Mutating a nanobody against a STAS domain protein

The starting design was a nanobody (VHH) modelled against a STAS domain-containing protein from the Bacteroidota/Chlorobiota group.

Target: MMVSHQNAKAASIQLGTNVLGGADAVEFSTLVRELGDKGVTTLVIDMSNVQIMNSSGLGMLVASLSTMRKFGGTVKFAAVPEKVQTLLTMTHLNSVFQMYPTTQEALDSQ

Starting nanobody: QVQLVESGGGLVQAGGSLRLSCVVSGSTFNFFIAGWYRQAPGKQRELVAAITGGGSTLYVDSVKGRFTISKDNAKKTVYLQMNSLKPEDTADYFCNLLLGPNVRDEVWGQGTQVTVSS

Backbone model:
């Protein structure tokens, strides 16, 4: 996972190929909390590398929204693969997670 | 074959509370995500709250702080606790399970009506 800061209040995390939870979920949750502690209120999850996601992986992304909301912020998705877009649309999770074609567009939508 | 049966709907005054239950049969209660959805007359079905198989929860803004989704693995049941009910919460409430990562693994219940009087 790679983190980029746009400014003091906006950051992005680029996910890897497989979003399966496990040790990655612990690392991810720690990173999200650290960003919130530093004043980040807009977190963009860059999904451009994602090929596989299971329920534990989805669960860690869902948990990140709860964490960011505790800091008065939100989570946005960028570069979401077609299969994941379909899943989010079918479950209506797209009403909670705003999706953008690119990370920069998501960051600029503040 | 997986089936969902919702219960707990009814008529309640504004400010009141209801607890909806969604009992799952025909599965081991292993699911990708479960959700409560609602549909008011003349409106599209909308998400209210969701819970992942691992227990992570999310809520739409209109119900945050008032509604709580939970699950009981032993009873194979998904709950929606609805507090501080408002007339705009009036709708048919539906339970949905996505059993796996494929969108074809979706199962819907028949729904339970909630009516909130002013």
């Amino acid at each position: 996972m790679m983190v980029s800061h746009q400014n003091a209040k906006a950051a992005s995390i680029q996910l890897g190929t497989n979003v399966l939870g496990g040790a990655d979920a612990v690392e991810f949750s720690t990173l999200v909390r650290e960003l919130g502690d530093k004043g980040v209120t807009t977190l963009v999850i860059d999904m451009s590398n994602v090929q596989i996601m299971n329920s534990s992986g989805l669960g860690m992304l869902v948990a990140s929204l709860s964490t960011m909301r505790k800091f008065g912020g939100t989570v946005k998705f960028a570069a979401v693969p077609e299969k994941v877009q379909t899943l989010l649309t079918m479950t209506h999770l797209n009403s909670v997670f705003q999706m953008y074609p690119t990370t920069q567009e998501a960051l600029d939508s503040q | 074959q997986v089936q969902l049966v919702e219960s707990g709907g009814g008529l309640v005054q504004a400010g009141g509370s209801l607890r909806l239950s969604c009992v799952v049969s025909g599965s081991t209660f292993n699911f990708f995500i479960a959700g409560w959805y609602r549909q008011a007359p003349g409106k599209q079905r909308e998400l209210v709250a969701a819970i992942t198989g691992g227990g992570s929860t999310l809520y739409v803004d209109s119900v945050k702080g008032r509604f709580t989704i939970s699950k009981d693995n032993a009873k194979k049941t998904v709950y929606l606790q609805m507090n501080s009910l408002k007339p705009e919460d009036t709708a048919d409430y539906f339970c949905n399970l996505l059993l796996g990562p494929n969108v074809r693994d979706e199962v819907w219940g028949q729904g339970t009506q909630v009516t909130v009087s002013s």

Numbering runs sequentially along each chain, not by an antibody scheme. All structures and outcomes here came from computational prediction of the interface, not from measurement.

The nanobody sat on a mostly helical surface. Its CDR1 residue Phe32 lay against target Asn54, Ser55, Leu58 and Leu87, while CDR2 covered target Gly59, Val62, Leu93, Val96 and Phe97. CDR3 reached target Thr86, Leu87 and Met90. From the framework, Tyr37 hydrogen-bonded to the backbone of target Thr91, and Asp61 formed a salt bridge with target Arg69. Each design below was made from, and compared with, the best one up to that point, called the parent sequence.

1. The I33L, S56Q, T57V variant was a keeper, predicted to bind the target better. In CDR1, Leu33 kept the old contact with target Leu93 and added Thr91. In CDR2, Gln56 stayed against target Gly59 and Val62 but lost the serine's hydrogen bond to the Gly59 backbone, while Val57 remained peripheral. Extra nonpolar contact may have outweighed the lost bond. All three mutations were carried forward.

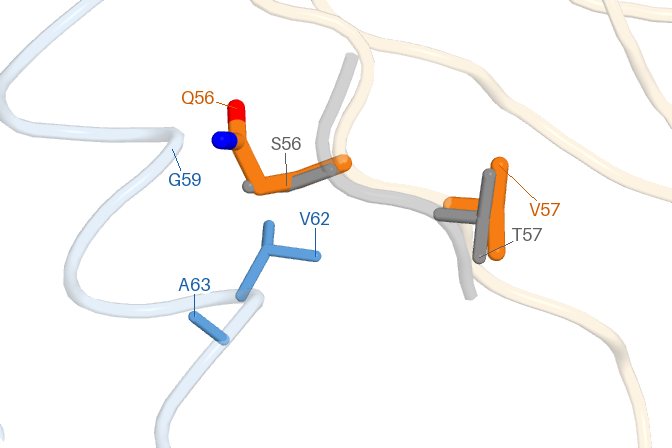
S56Q and T57V beside target Gly59, Val62 and Ala63, with old side chains gray, new ones orange and target residues blue. Each close-up shows one of several predicted models, with close polar atoms joined by dashes; the discussion ignores those that don't recur across predictions.

2. The short version for F31N, F32L and Q56L: likely much worse binding. The complex could not be modelled reliably. Binder Phe31 had only grazed target Ser55, but Phe32 had covered the patch around target Leu58 and Leu87, so losing that ring was a plausible cause. Replacing Gln56, beside target Gly59 and Val62, could also have contributed.

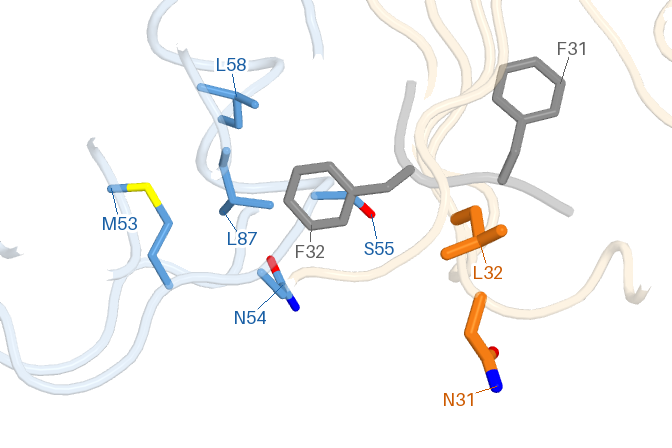
F32L and F31N near target Asn54, Ser55, Leu58 and Leu87.

3. F32P, L58Y and Y59D likely made the nanobody a tighter binder than the parent sequence. The pose shifted, with binder Pro32 touching target Ser55 and Ser56, and binder Leu33 moving onto target Val62. In CDR2, Tyr58 met target Leu65 and Val96 and hydrogen-bonded to Arg69. Binder Asp59 gained a salt bridge and a backbone hydrogen bond with that arginine, which the old tyrosine had only brushed. The charge pairing probably helped, though it was not tested alone. All three were kept.

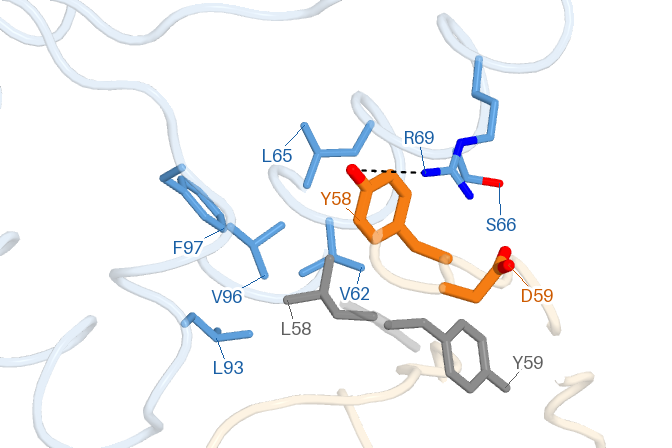
L58Y and Y59D with target Val62, Leu65, Arg69 and Val96.

4. With L33V, V57L and Y58K introduced, binding was predicted to weaken sharply, and no trustworthy placement emerged. Binder Leu33 had touched target Val62, and the backbone of Val57 had bonded to target Ser66. Swapping Tyr58 for lysine put a positive charge where the ring had met target Arg69, so repulsion was one possible explanation.

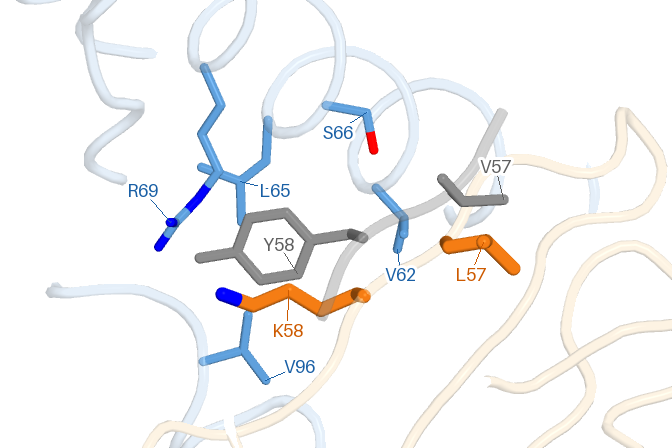
Y58K and V57L near target Leu65, Ser66 and Arg69.

5. With the binder carrying P32F alone, its predicted affinity fell steeply. Proline had rested against target Ser55 and Ser56, whereas the revertant had no dependable binding mode. Phenylalanine had been accommodated in the starting design, so its suitability apparently depended on the surrounding residues and the pose.

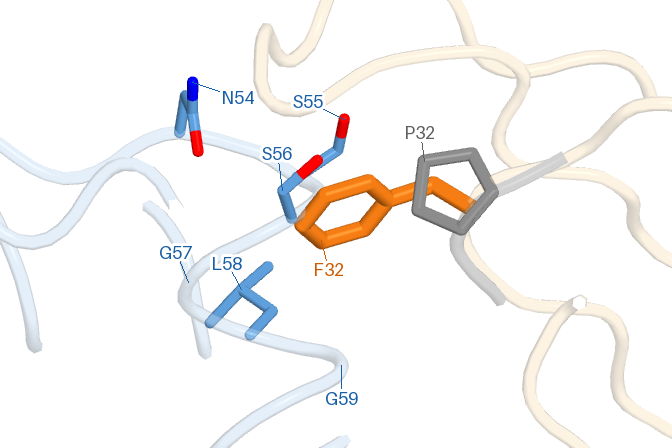
P32F overlaid on the parent's pose, near target Ser55 and Ser56.

6. The Y58I variant was a keeper, predicted to bind far better. Binder Ile58 gave up the tyrosine's hydrogen bond to target Arg69 and nestled among Val62, Leu65, Ser66 and Val96. Binder Thr52 also gained contact with target Val62, although binder Gln56 lost a hydrogen bond to target Thr67. A compact, branched side chain seemed to fit this largely hydrophobic patch better than a long phenol. Ile58 joined the parent sequence.

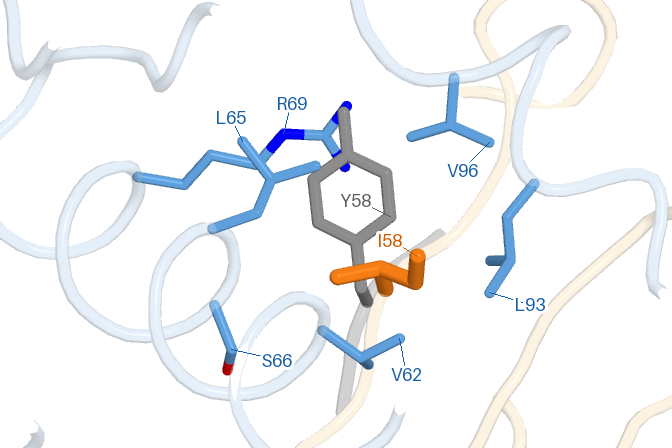
Y58I among target Val62, Leu65, Ser66, Arg69 and Val96.

7. The short version for L33I, T52Q and D59K: likely far worse binding. The model could not settle on a complex. Binder Leu33 and Thr52 had both touched target Val62, and Asp59 had paired with target Arg69. Reversing that charge probably hurt, and the longer glutamine may have been crowded against the helix.

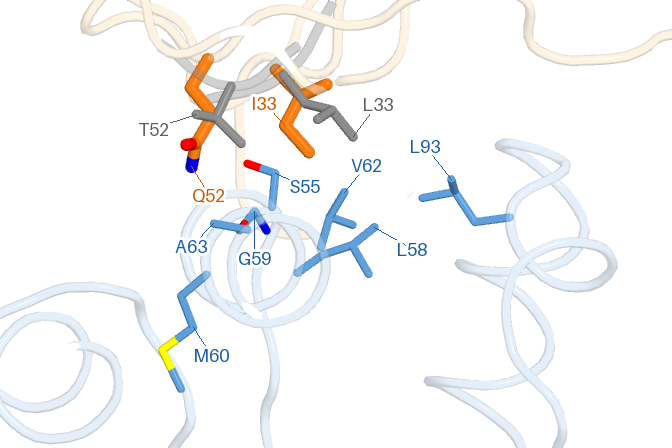
T52Q and L33I near target Gly59, Val62 and Leu93.

8. L33R, I58V and V103R likely made a much looser binder, and its position on the target was uncertain. Binder Leu33 had contacted target Val62, while Val103 in CDR3 had lain against target Ser55, Leu58 and Leu87. Two long, charged arginines probably suited these mostly nonpolar sites poorly, and the shortening of binder Ile58 could not be judged separately.

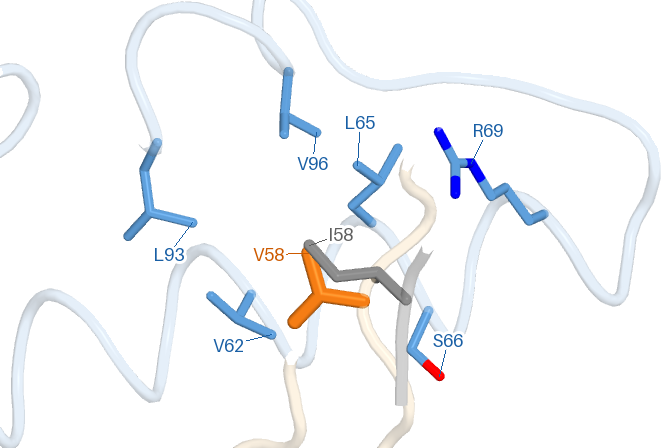
I58V overlaid on the parent's pose, near target Val62, Leu65 and Val96.

9. When P32F was introduced again, now alongside Ile58, binding was predicted to weaken greatly. Where proline had touched only target Ser55, Phe32 reached Met53, Asn54, Ser55, Leu58 and Leu87, and its backbone bonded to Ser55. But the pose shifted: binder Leu33 and Thr52 both left target Val62, and Thr52 also left Gly59. The ring's local gains seemed to cost the fit along that helix.

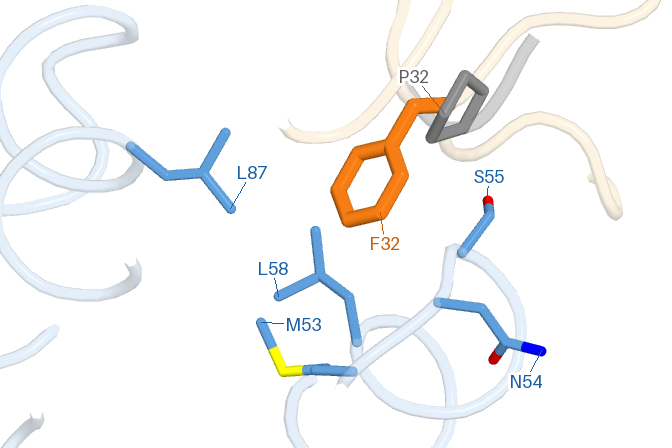
P32F near target Met53, Ser55, Leu58 and Leu87, with the old binder laid onto the new pose.

10. With V57L, D59Y and G100R, the binder's expected affinity dropped a long way. No credible complex was obtained. Tyrosine could not reproduce the salt bridge from binder Asp59 to target Arg69. The backbones of binder Val57 and Gly100 had bonded to target Ser66 and Ser55, respectively, and bulkier side chains may have disturbed those close approaches.

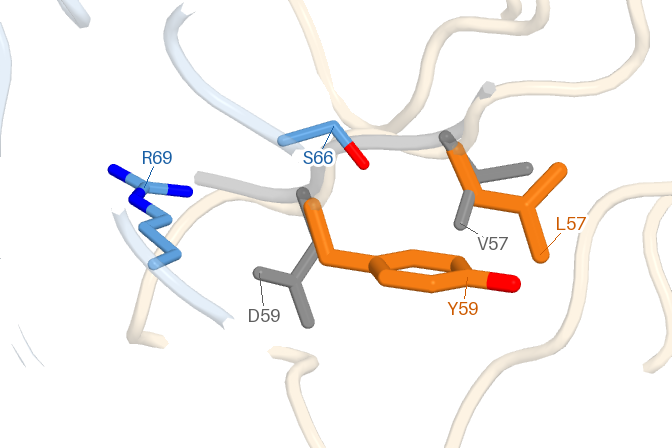
D59Y and V57L beside target Ser66 and Arg69.

11. The T52K variant was one to drop, predicted to bind much worse. Binder Thr52 had sat against target Gly59 and Val62, and the lysine version could not be placed with confidence. Glycine lets a partner come very close to a helix, so there was probably little room for a long side chain, and no acidic partner among those contacts.

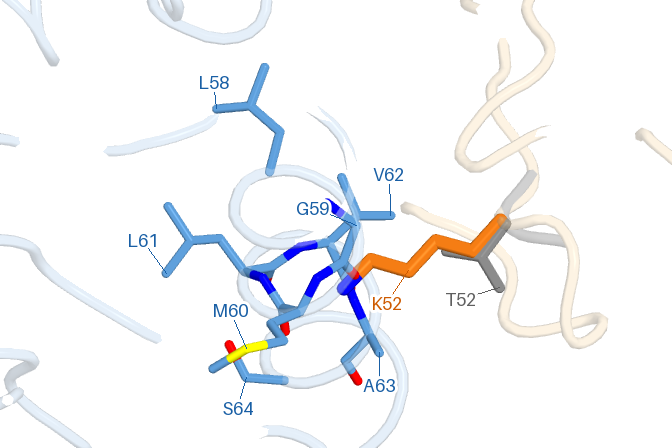
T52K overlaid on the parent's pose, near target Gly59, Val62 and Ala63.

12. The short version for P32F, V57L and G100S: likely much worse binding. Binder Phe32 again reached target Leu58 and Leu87, and the pose shifted, taking binder Leu33 and Thr52 off target Val62. Binder Leu57 lost the backbone bond to target Ser66, and Ser100 lost the one to target Ser55. The shift resembled that with P32F alone, so the other mutations' share was unclear.

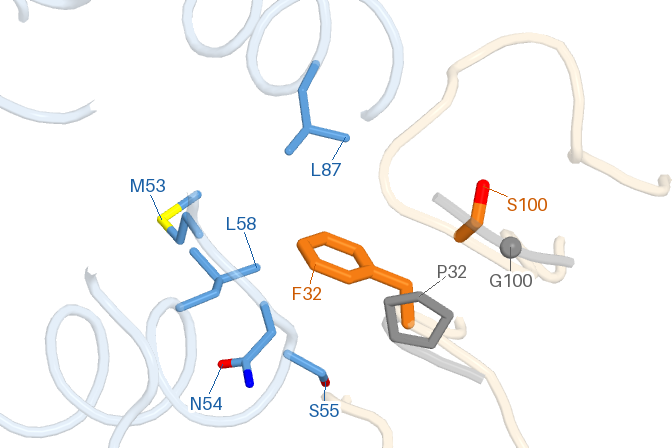
P32F and G100S near target Asn54, Ser55 and Leu87, with the old binder laid onto the new pose.

13. I58V, L98F and R104L likely made the nanobody a far looser binder. Its Val58 still touched target Val62, Leu65 and Ser66 but no longer reached Val96. In CDR3, Phe98 kept target Ser55 and added Thr91, but Leu104 lost the arginine's contact with target Met90, and Val103 left target Leu58. Several small packing losses may have added up.

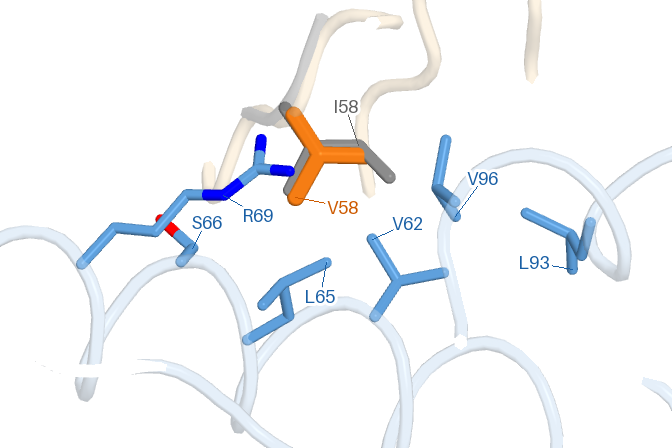
I58V among target Val62, Leu65, Ser66 and Val96.

14. Once Q56T, G100R and R104D were introduced, modelled binding weakened severely, leaving the arrangement of the complex unresolved. Binder Gln56 had touched target Ala63, Gly100 had bonded to Ser55, and Arg104 had lain against Met90. Aspartate lacks arginine's long aliphatic stem, and an arginine may have crowded the glycine's site, but neither effect was isolated.

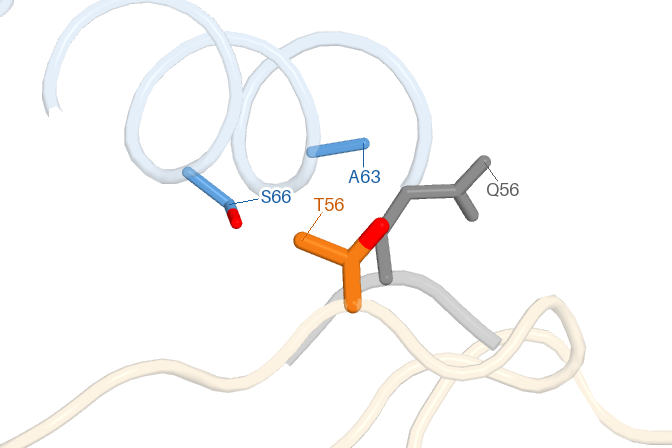
Q56T beside target Ala63 and Ser66.

15. With the binder carrying P32F, I58A and R104G, its predicted affinity fell markedly. Binder Phe32 returned to target Leu58 and Leu87, and the pose again moved Leu33 and Thr52 off target Val62. Binder Ala58 only skimmed target Val62 and Leu93, and Gly104 had no lasting contact. Both truncations removed packing, probably compounding the shift.

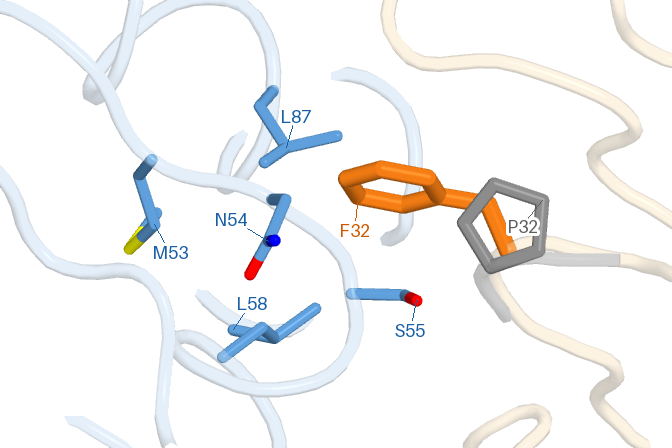
P32F near target Ser55, Leu58 and Leu87, with the old binder laid onto the new pose.

16. The T52Y, D59Y, R104S variant was one to drop, predicted to bind far worse. Its pose could not be established. A large ring replaced binder Thr52, which had faced target Gly59 and Val62, while the other mutations removed the charge paired with target Arg69 and the long side chain against Met90. Any of these could have contributed.

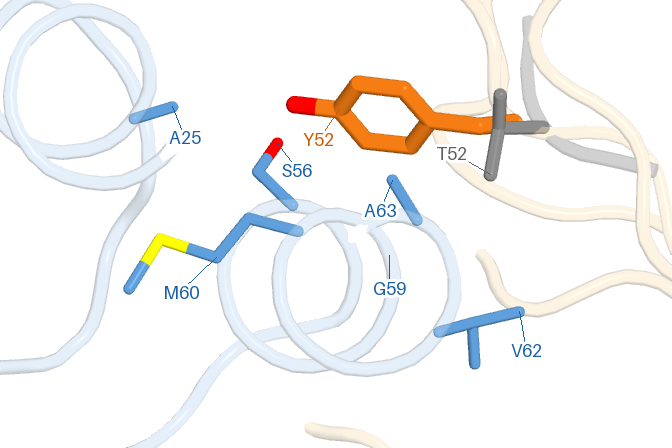
T52Y near target Gly59, Val62 and Ala63.

The best overall was design 6, which had a confidently modelled interface and was predicted to bind far better than the start. It carried F32P, I33L, S56Q, T57V, L58I and Y59D.

Final sequence: QVQLVESGGGLVQAGGSLRLSCVVSGSTFNFPLAGWYRQAPGKQRELVAAITGGGQVIDVDSVKGRFTISKDNAKKTVYLQMNSLKPEDTADYFCNLLLGPNVRDEVWGQGTQVTVSS

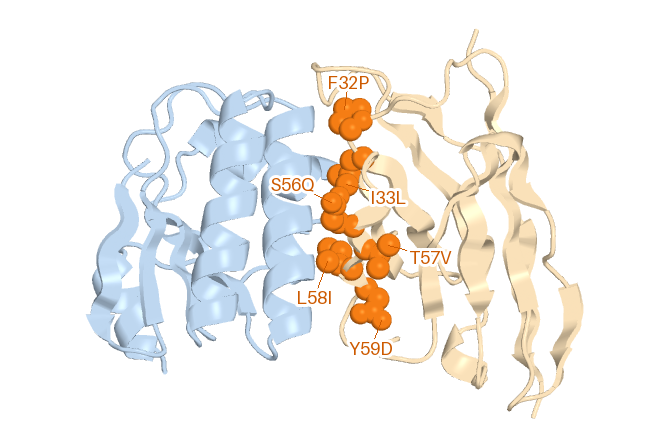
The final complex, with the target pale blue, the binder pale orange and side chains that differ from the start as orange spheres.

The predictions favored a binder that fitted closely along the target helix bearing Gly59, Val62 and Ser66. The clearest preferences, each backed by a single mutation, were isoleucine over tyrosine at binder position 58, against target Val62, Leu65 and Val96; threonine over lysine at 52, against target Gly59; and proline over phenylalanine at 32 in the later pose.

With less direct support, they favored an acidic binder residue at 59 for target Arg69, aliphatic residues at 33 and 103 for the target's hydrophobic patches, glycine at 100 beside target Ser55, and a long side chain at 104 over target Met90. The binder's framework Tyr37 and Leu47 completed the interface around target Thr91 and His92.

The changes to avoid, going by these predictions, were positive charge facing target Arg69 or the nonpolar patches, bulk at binder position 52, shrinking binder Ile58, and local gains in contact that pulled the nanobody away from target Val62.